Target, an ATP-dependent endonuclease from Pirellulaceae: MLHANDSSLPNLAEMERCGELLFVPFGGGHVRAWAERLAPLARPEFHLYDHELPPETEFRLEAAKSVNLRPRCQAVLTKKRCLENYLHPEAIFAAGGIRVHFDDFDCVAELTARELYRQRPGEIAWQLQARRSQSRMANRAKRWLNTQAVENMTVALLDEQDREGEILSWMSTITELTTS

Starting design, a 65-residue minibinder: MKLKLIFIVLDFYFFFKKEDWRKIVYLNGNRLEVSYDAKTGEKYTSVEKSKKKEDSIEIYRRKKR

Modelled complex:
Amino acid sequence: MLHANDSSLPNLAEMERCGELLFVPFGGGHVRAWAERLAPLARPEFHLYDHELPPETEFRLEAAKSVNLRPRCQAVLTKKRCLENYLHPEAIFAAGGIRVHFDDFDCVAELTARELYRQRPGEIAWQLQARRSQSRMANRAKRWLNTQAVENMTVALLDEQDREGEILSWMSTITELTTS
Amino acid sequence: MKLKLIFIVLDFYFFFKKEDWRKIVYLNGNRLEVSYDAKTGEKYTSVEKSKKKEDSIEIYRRKKR
Repeated sequence: MLHANDSSLPNLAEMERCGELLFVPFGGGHVRAWAERLAPLARPEFHLYDHELPPETEFRLEAAKSVNLRPRCQAVLTKKRCLENYLHPEAIFAAGGIRVHFDDFDCVAELTARELYRQRPGEIAWQLQARRSQSRMANRAKRWLNTQAVENMTVALLDEQDREGEILSWMSTITELTTS
Repeated sequence: MKLKLIFIVLDFYFFFKKEDWRKIVYLNGNRLEVSYDAKTGEKYTSVEKSKKKEDSIEIYRRKKR
């Protein structure tokens, strides 16, 4: 079950292609405003929020609680900080020769950006970069992780990163929501 | 109706596509628009009331066809 997009979600890609599933993104700073924004569409909803760090975690938990009160809607927070934390270091290395090691609550995008910078540094040391410059580099790394590194994930690598079986649990919930 | 699930993600963490796209969904008297700019990573989502009676999903590519 290896795929060039998100190899952990093969049925979802086909559902999206067929028009049975719609992915909707919205920003973290407005999670409460978006928790019910799509309710008028009257379709089952599955919400997946990154855990992040307090106090954002608490805002997301409250939004998830609100979603879970509605029929045929479920919202969950990841147990790890972000979805990138479910990428396996070997998949990241295979995609770009980037060796990173991280735990469940590290910012993988920043660690990846830092390693990319170490391999091809500019004139200013990473820690002396303006915070906005660090953020831009981290955002580029995040897009690379989600478009390139993810293509090297396998079921075996995912099982190593997701020892609690969260992704399978999410898939089970999605199946329940799509079957009446 | 074909749409069985709306999957809401807080950020674009696992994208299935590496290109610009825009989707317009008309459903139950509402118009949902979702778009993504692959170069900047910018994303846009809006929902508003619509007078269109028919449900539909329209998909557009903004760059390279």

The site centred on two largely hydrophobic target strands, L21 to F26 and E45 to L48. The binder's first strand, residues 5 to 10, formed backbone hydrogen bonds with both, while its later strands covered the target's W34, R37, L38 and L41. All structures and outcomes described here were computed, not measured.

## Mutant 1: L3V and V47A

L3V and V47A left predicted affinity about the same as in the starting design. In the binder's N-terminal loop, V3 kept the contact with target L22 and the backbone hydrogen bond to R43, but no longer reached L21. On the fourth strand, A47 only grazed target R37 and L38, where valine had rested. The lost contacts seemed to have contributed little, and neither change was kept.

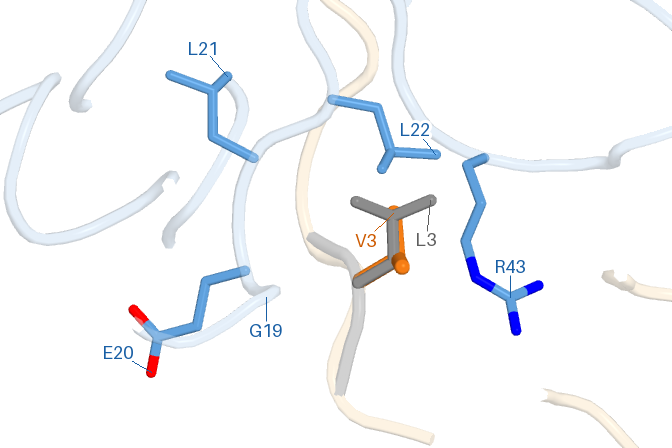
L3V beside target L21, L22 and R43, with the old side chain in gray, the new one in orange and target residues in blue. Dashes in these pictures mark polar contacts in a single prediction; the text follows the consensus of the predictions, so the two can differ.

## Mutant 2: I6L, F7M, Y13R and F16D

With I6L, F7M, Y13R and F16D, the modelled interaction was essentially unchanged. The binder's first strand slid by one residue: L6 took over the backbone bonds to target E20 and L22, and M7 paired with P44 and F46, away from the hydrophobic pocket that phenylalanine had filled. In the following loop, R13 lost the tyrosine's contacts with target K142 and N146, and residue 16 moved from target F23 to T147. A second register, or alignment of the paired strands, was apparently workable. The starting design remained the best so far.

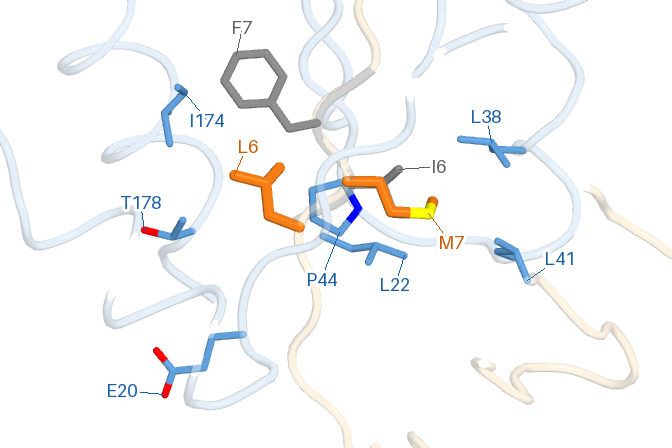
F7M and I6L with target E20, L22, L38, L41 and P44.

## Mutant 3: K2H, F7L, L10G and L27I

K2H, F7L, L10G and L27I together made little difference to predicted binding and were not kept. Binder H2 lost the hydrogen bond to the backbone of target C18. L7 stayed in its pocket but fell short of target L12 and L48, G10 gave up leucine's contacts around target F26, V31 and Y49, and I27 still met target L41 and R43. The contacts did not explain why so much lost packing was tolerated.

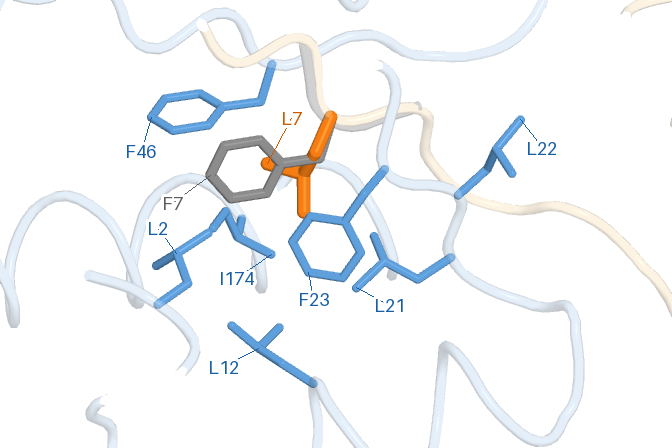
F7L among target L12, L21, F23, F46 and I174.

## Mutant 4: K4M, I6W, F15L and L27Q

Predicted affinity held roughly steady with K4M, I6W, F15L and L27Q, so the starting design stayed in place. Binder M4 lost the salt bridge to target E20, and the strand slid again, setting W6 against target P44, L177 and T178. L15 gained a contact with target F23, while Q27 remained on target L41 and R43. The new packing may have offset the losses.

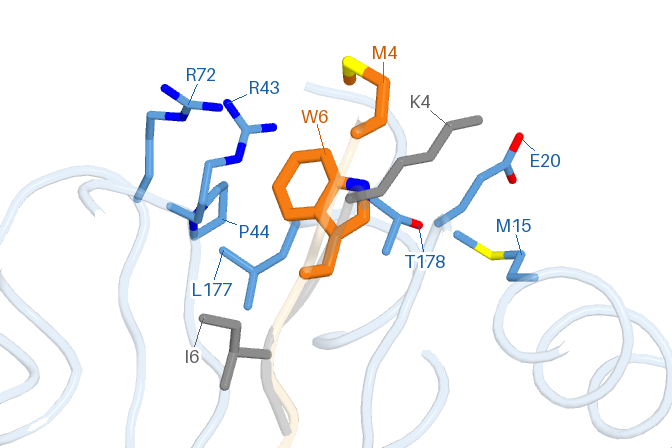
I6W and K4M near target E20, R43, P44, L177 and T178.

## Mutant 5: V47F

V47F alone was predicted to strengthen binding. Valine on the binder's fourth strand had touched target R37 and L38, and phenylalanine kept both while extending to P40 and L41. The larger ring probably helped by covering more of this mostly nonpolar patch. The mutant became the best design so far.

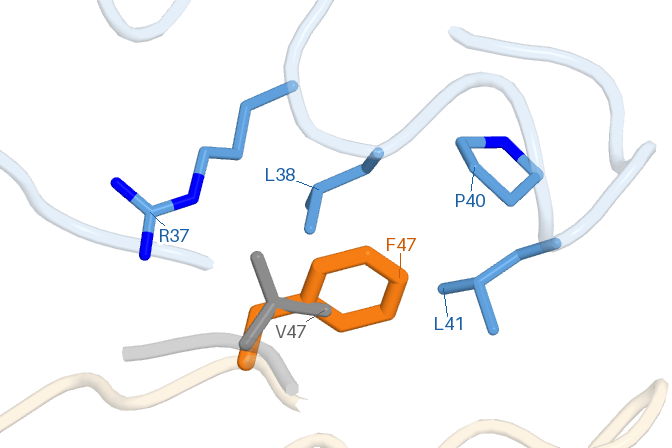
V47F against target R37, L38, P40 and L41.

## Mutant 6: L5Q and L32W

L5Q with L32W decreased predicted affinity sharply, and both were dropped. The binder could not be placed reliably, so its new contacts were unknown. Binder L5 had nestled among target P44, F46, I174, L177 and T178, and L32 on the third strand had lain against target L22, L38 and L41. A polar amide in the first site or a bulky indole in the second could have been responsible.

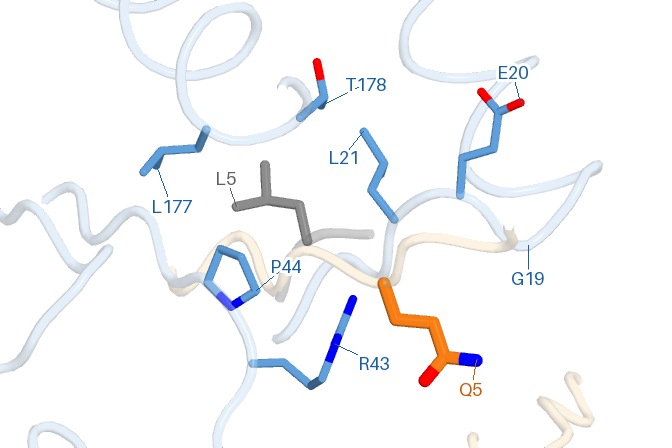
L5Q, whose placement is uncertain, with target E20, P44, L177 and T178.

## Mutant 7: K4N, L5I, F16P and N30Y

The modelled interaction got stronger with K4N, L5I, F16P and N30Y. The first strand moved into the second register, with binder I6 now bonded to target E20 and L22. N4 traded the salt bridge with target E20 for a hydrogen bond to R43, and I5 left leucine's pocket for target E20 and L21. P16 lost the phenylalanine's contacts with target F23 and P25, while Y30 settled against target P40 and L41, which asparagine had hardly reached. No single change could be credited, and all four were carried forward.

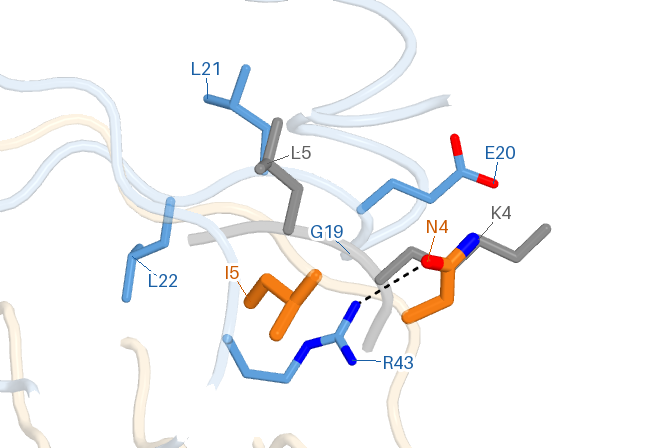
L5I and K4N near target E20, L21 and R43, with the old binder laid onto the new pose.

## Mutant 8: F15P and K43S

Adding F15P and K43S increased predicted affinity, giving a new best design so far. Binder F15 had made no lasting target contact, and P15 only brushed target T147. Residue 43 stayed at the fringe of target P25. These contacts did not account for the gain, though proline may have stiffened the loop after the first strand.

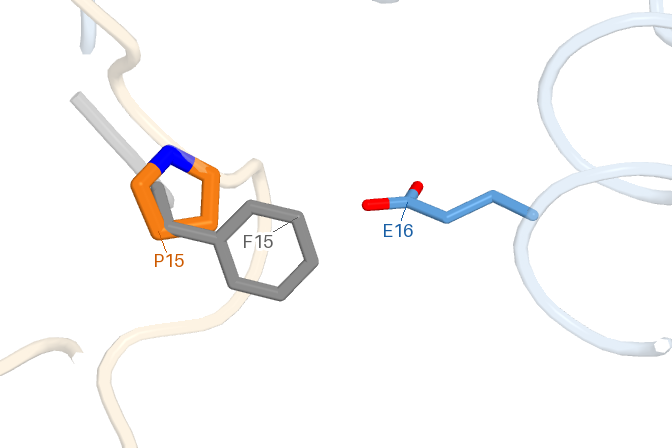
F15P shown with target E16.

## Mutant 9: V9A and L27E

V9A and L27E were predicted to weaken binding and were not kept. Binder V9 had rested against target F26 and H47. The strand slid back toward its original register, leaving A9 with only backbone bonds, to target V24 and F26. On the second strand, E27 formed a salt bridge with target R43 but lost L41. The charge pair apparently did not make up for the lost nonpolar contacts and the rearrangement.

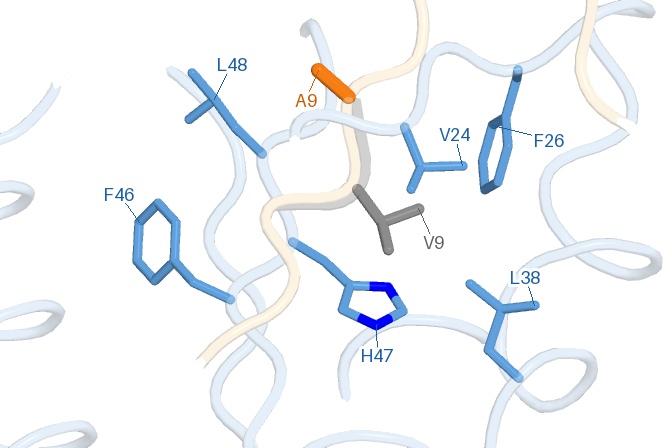
V9A with target V24, F26, F46, H47 and L48.

## Mutant 10: I6L and L10P

Predicted affinity increased with I6L and L10P, and both joined the best design so far. The strand returned to its original register, with binder L6 bonded to the backbone of target P44 and F46 and its side chain among L22, V24 and L38. P10 lay against target F26, without the backbone bonds that leucine had made to V24 and F26. Proline has no amide hydrogen to donate, so it may have disfavored the second register, although its effect was not separated from that of I6L.

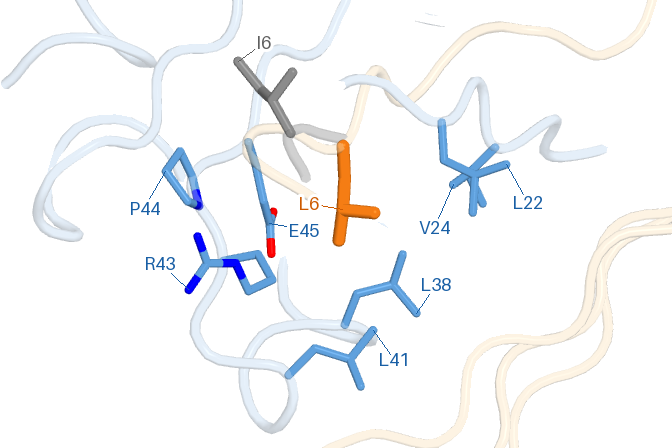
I6L among target L22, V24, L38, R43 and E45.

## Mutant 11: L6F and N28F

L6F and N28F made the modelled interaction weaker and were set aside. Binder F6 retained leucine's contacts and added target L41. In a binder loop, F28 also touched that leucine, but could not replace asparagine's hydrogen bonds to the backbone of target P40 and L41. Losing those bonds, or crowding two new rings into one patch, may have outweighed the added contact.

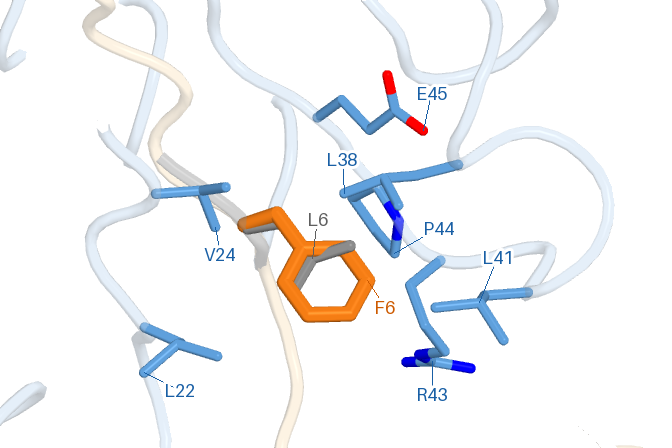
L6F among target L22, V24, L38, L41 and R43.

## Mutant 12: W21L, L32F, V34N and F47Y

The combination of W21L, L32F, V34N and F47Y was predicted to weaken binding greatly and was discarded. On the binder's third strand, V34 had covered target L22, V24 and P25, whereas polar N34 made no stable contact. F32 exchanged target L41 for L22, residue 21 lost its already faint contacts, and Y47 met the same residues as phenylalanine. Uncovering the nonpolar surface beneath V34 was a plausible cause, but the other changes could have contributed.

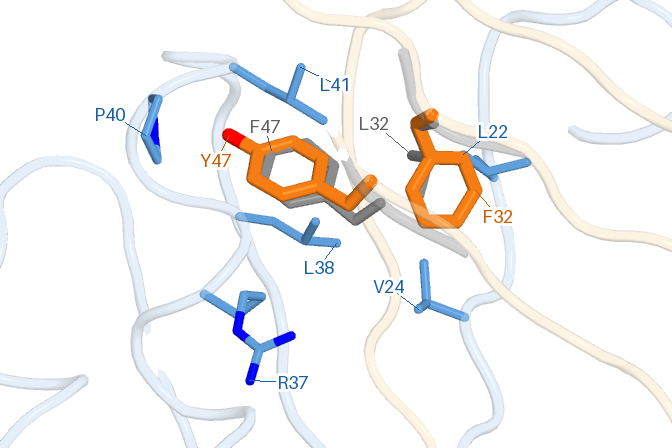
F47Y and L32F with target L22, V24, R37, L38 and L41.

## Mutant 13: F7W, E42L, T45I and F47Y

With F7W, E42L, T45I and F47Y, predicted affinity decreased steeply, and none was kept. Binder W7 retained its backbone bonds but lost target L2 and L48, suggesting that the indole fitted the pocket less well. I45 lacked the hydroxyl with which threonine had bonded to the backbone of target P25. New contacts from binder L42 to target R143, and from Y47 to the backbone of target R37, did not compensate. F47Y was shared with the previous mutant but was not tested alone.

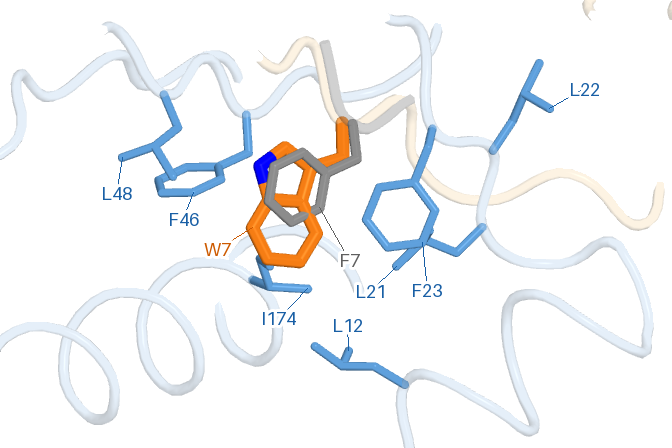
F7W among target L12, L21, F23, F46, L48 and I174.

## Mutant 14: F7L and S43P

The modelled interaction got weaker with F7L and S43P, leaving the best design so far unchanged. Binder L7 no longer reached target L2, L12 or L48, while P43 touched target P25 as serine had. An underfilled pocket was one possible cause, but F7L had been tolerated in mutant 3. Its cost may have depended on the surrounding sequence, or proline may have disturbed the fourth strand.

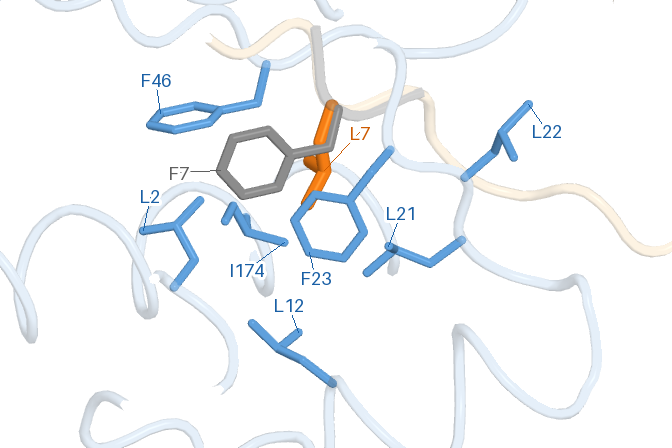
F7L with target L2, L12, L21, F23 and F46.

## Mutant 15: T45S and F47L

T45S and F47L had no clear effect on predicted affinity and were not carried forward. Binder S45 lost contact with target V24 and W34 but preserved the hydrogen bond to the backbone of P25. L47 gave up target R37 while still covering L38 and L41. A hydroxyl at 45 and a hydrophobic side chain at 47 long enough to reach target L41 seemed sufficient.

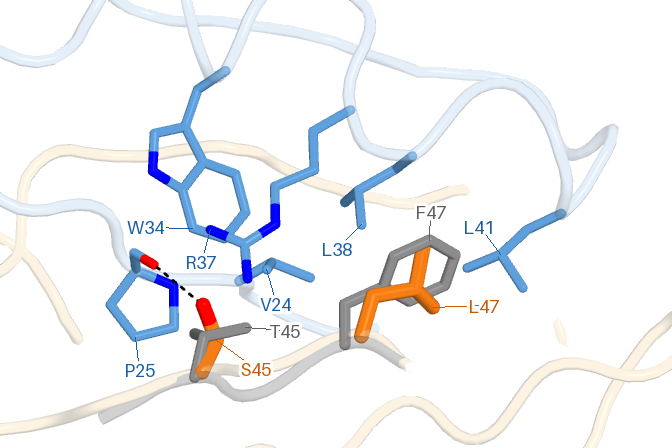
F47L and T45S with target P25, W34, R37, L38 and L41.

## Mutant 16: P10Y

P10Y by itself was predicted to weaken binding substantially, so proline stayed. Where binder P10 had simply rested on target F26, Y10 formed backbone bonds with V24 and F26 and lay along F23 to P25. The strand slipped into the second register, and binder L3 and N4 lost their backbone bonds to target R43 and E20, respectively. This supported the idea that proline held the register that suited this sequence.

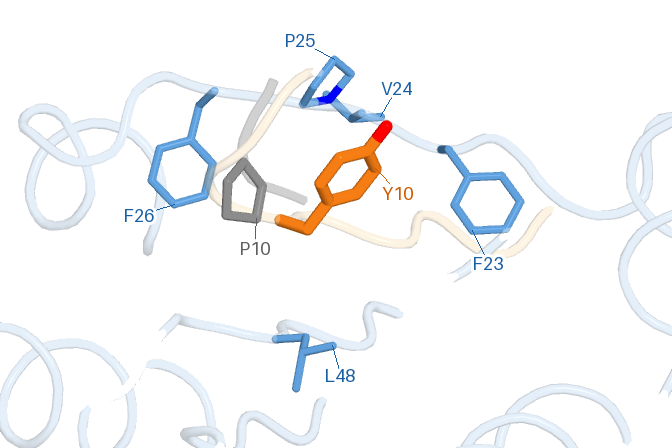
P10Y beside target F23, V24, P25 and F26.

## Mutant 17: S43T

After S43T, the modelled interaction was about as strong as before, and the change was not adopted. Both side chains touched target P25, so the extra methyl group appeared to add little. Nearby, binder T45 lost its contact with target V24 at no evident cost.

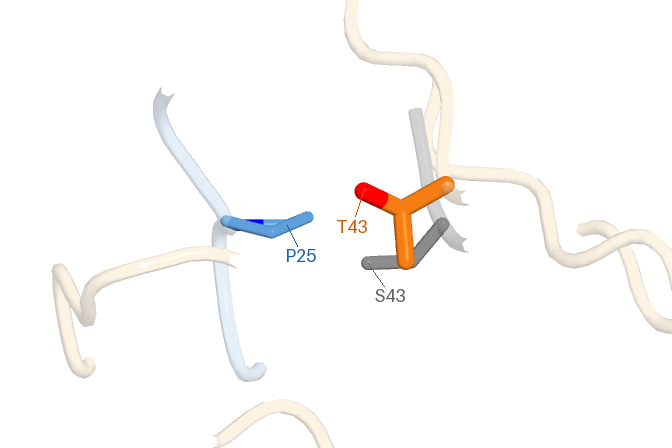
S43T next to target P25.

## The final design

The best design overall came from mutant 10: MKLNILFIVPDFYFPPKKEDWRKIVYLNGYRLEVSYDAKTGESYTSFEKSKKKEDSIEIYRRKKR

It carried K4N, L5I, I6L, L10P, F15P, F16P, N30Y, K43S and V47F. Its interface was modelled with confidence, and its predicted binding was much stronger than that of the starting design.

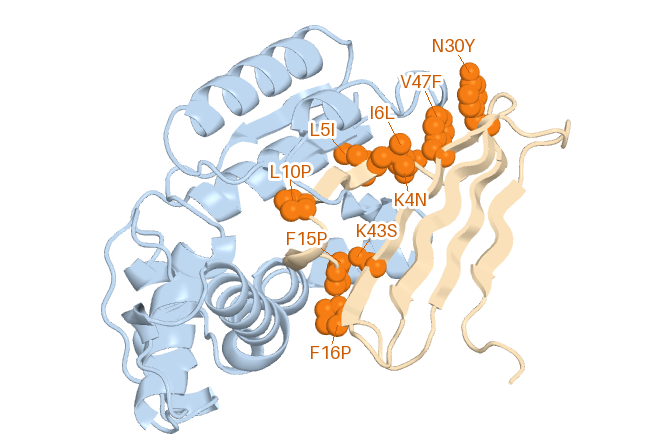
The final complex, with the target in pale blue, the binder in pale orange and side chains that differ from the start as orange spheres.

## What this target wants from a binder

The predictions favored a hydrophobic strand at binder positions 5 to 9, hydrogen bonded to both target strands. I5 faced target I174, L177 and T178, L6 met target L22, V24 and L38, and F7 filled the pocket lined by target L12, L21, F23, F46 and L48. Proline at 10 was strongly preferred to tyrosine, probably because it fixed the register. Beyond it, binder Y13 hydrogen bonded to target D50, E84 and K142.

On the later strands, the predictions favored phenylalanine or leucine at 47 to reach target L41. With less direct support, they also favored a small hydroxyl side chain at 45, aliphatic residues at 27, 32 and 34, and asparagine in the loop at 28. Serine and threonine served about equally at 43.

Apart from P10Y, the changes to avoid were seen only in combinations. Predicted affinity decreased in mutants with polar residues at 5 or 34, aromatic rings at 28 or 32, tryptophan at 7, tyrosine at 47, proline at 43, or alanine at 9 paired with glutamate at 27.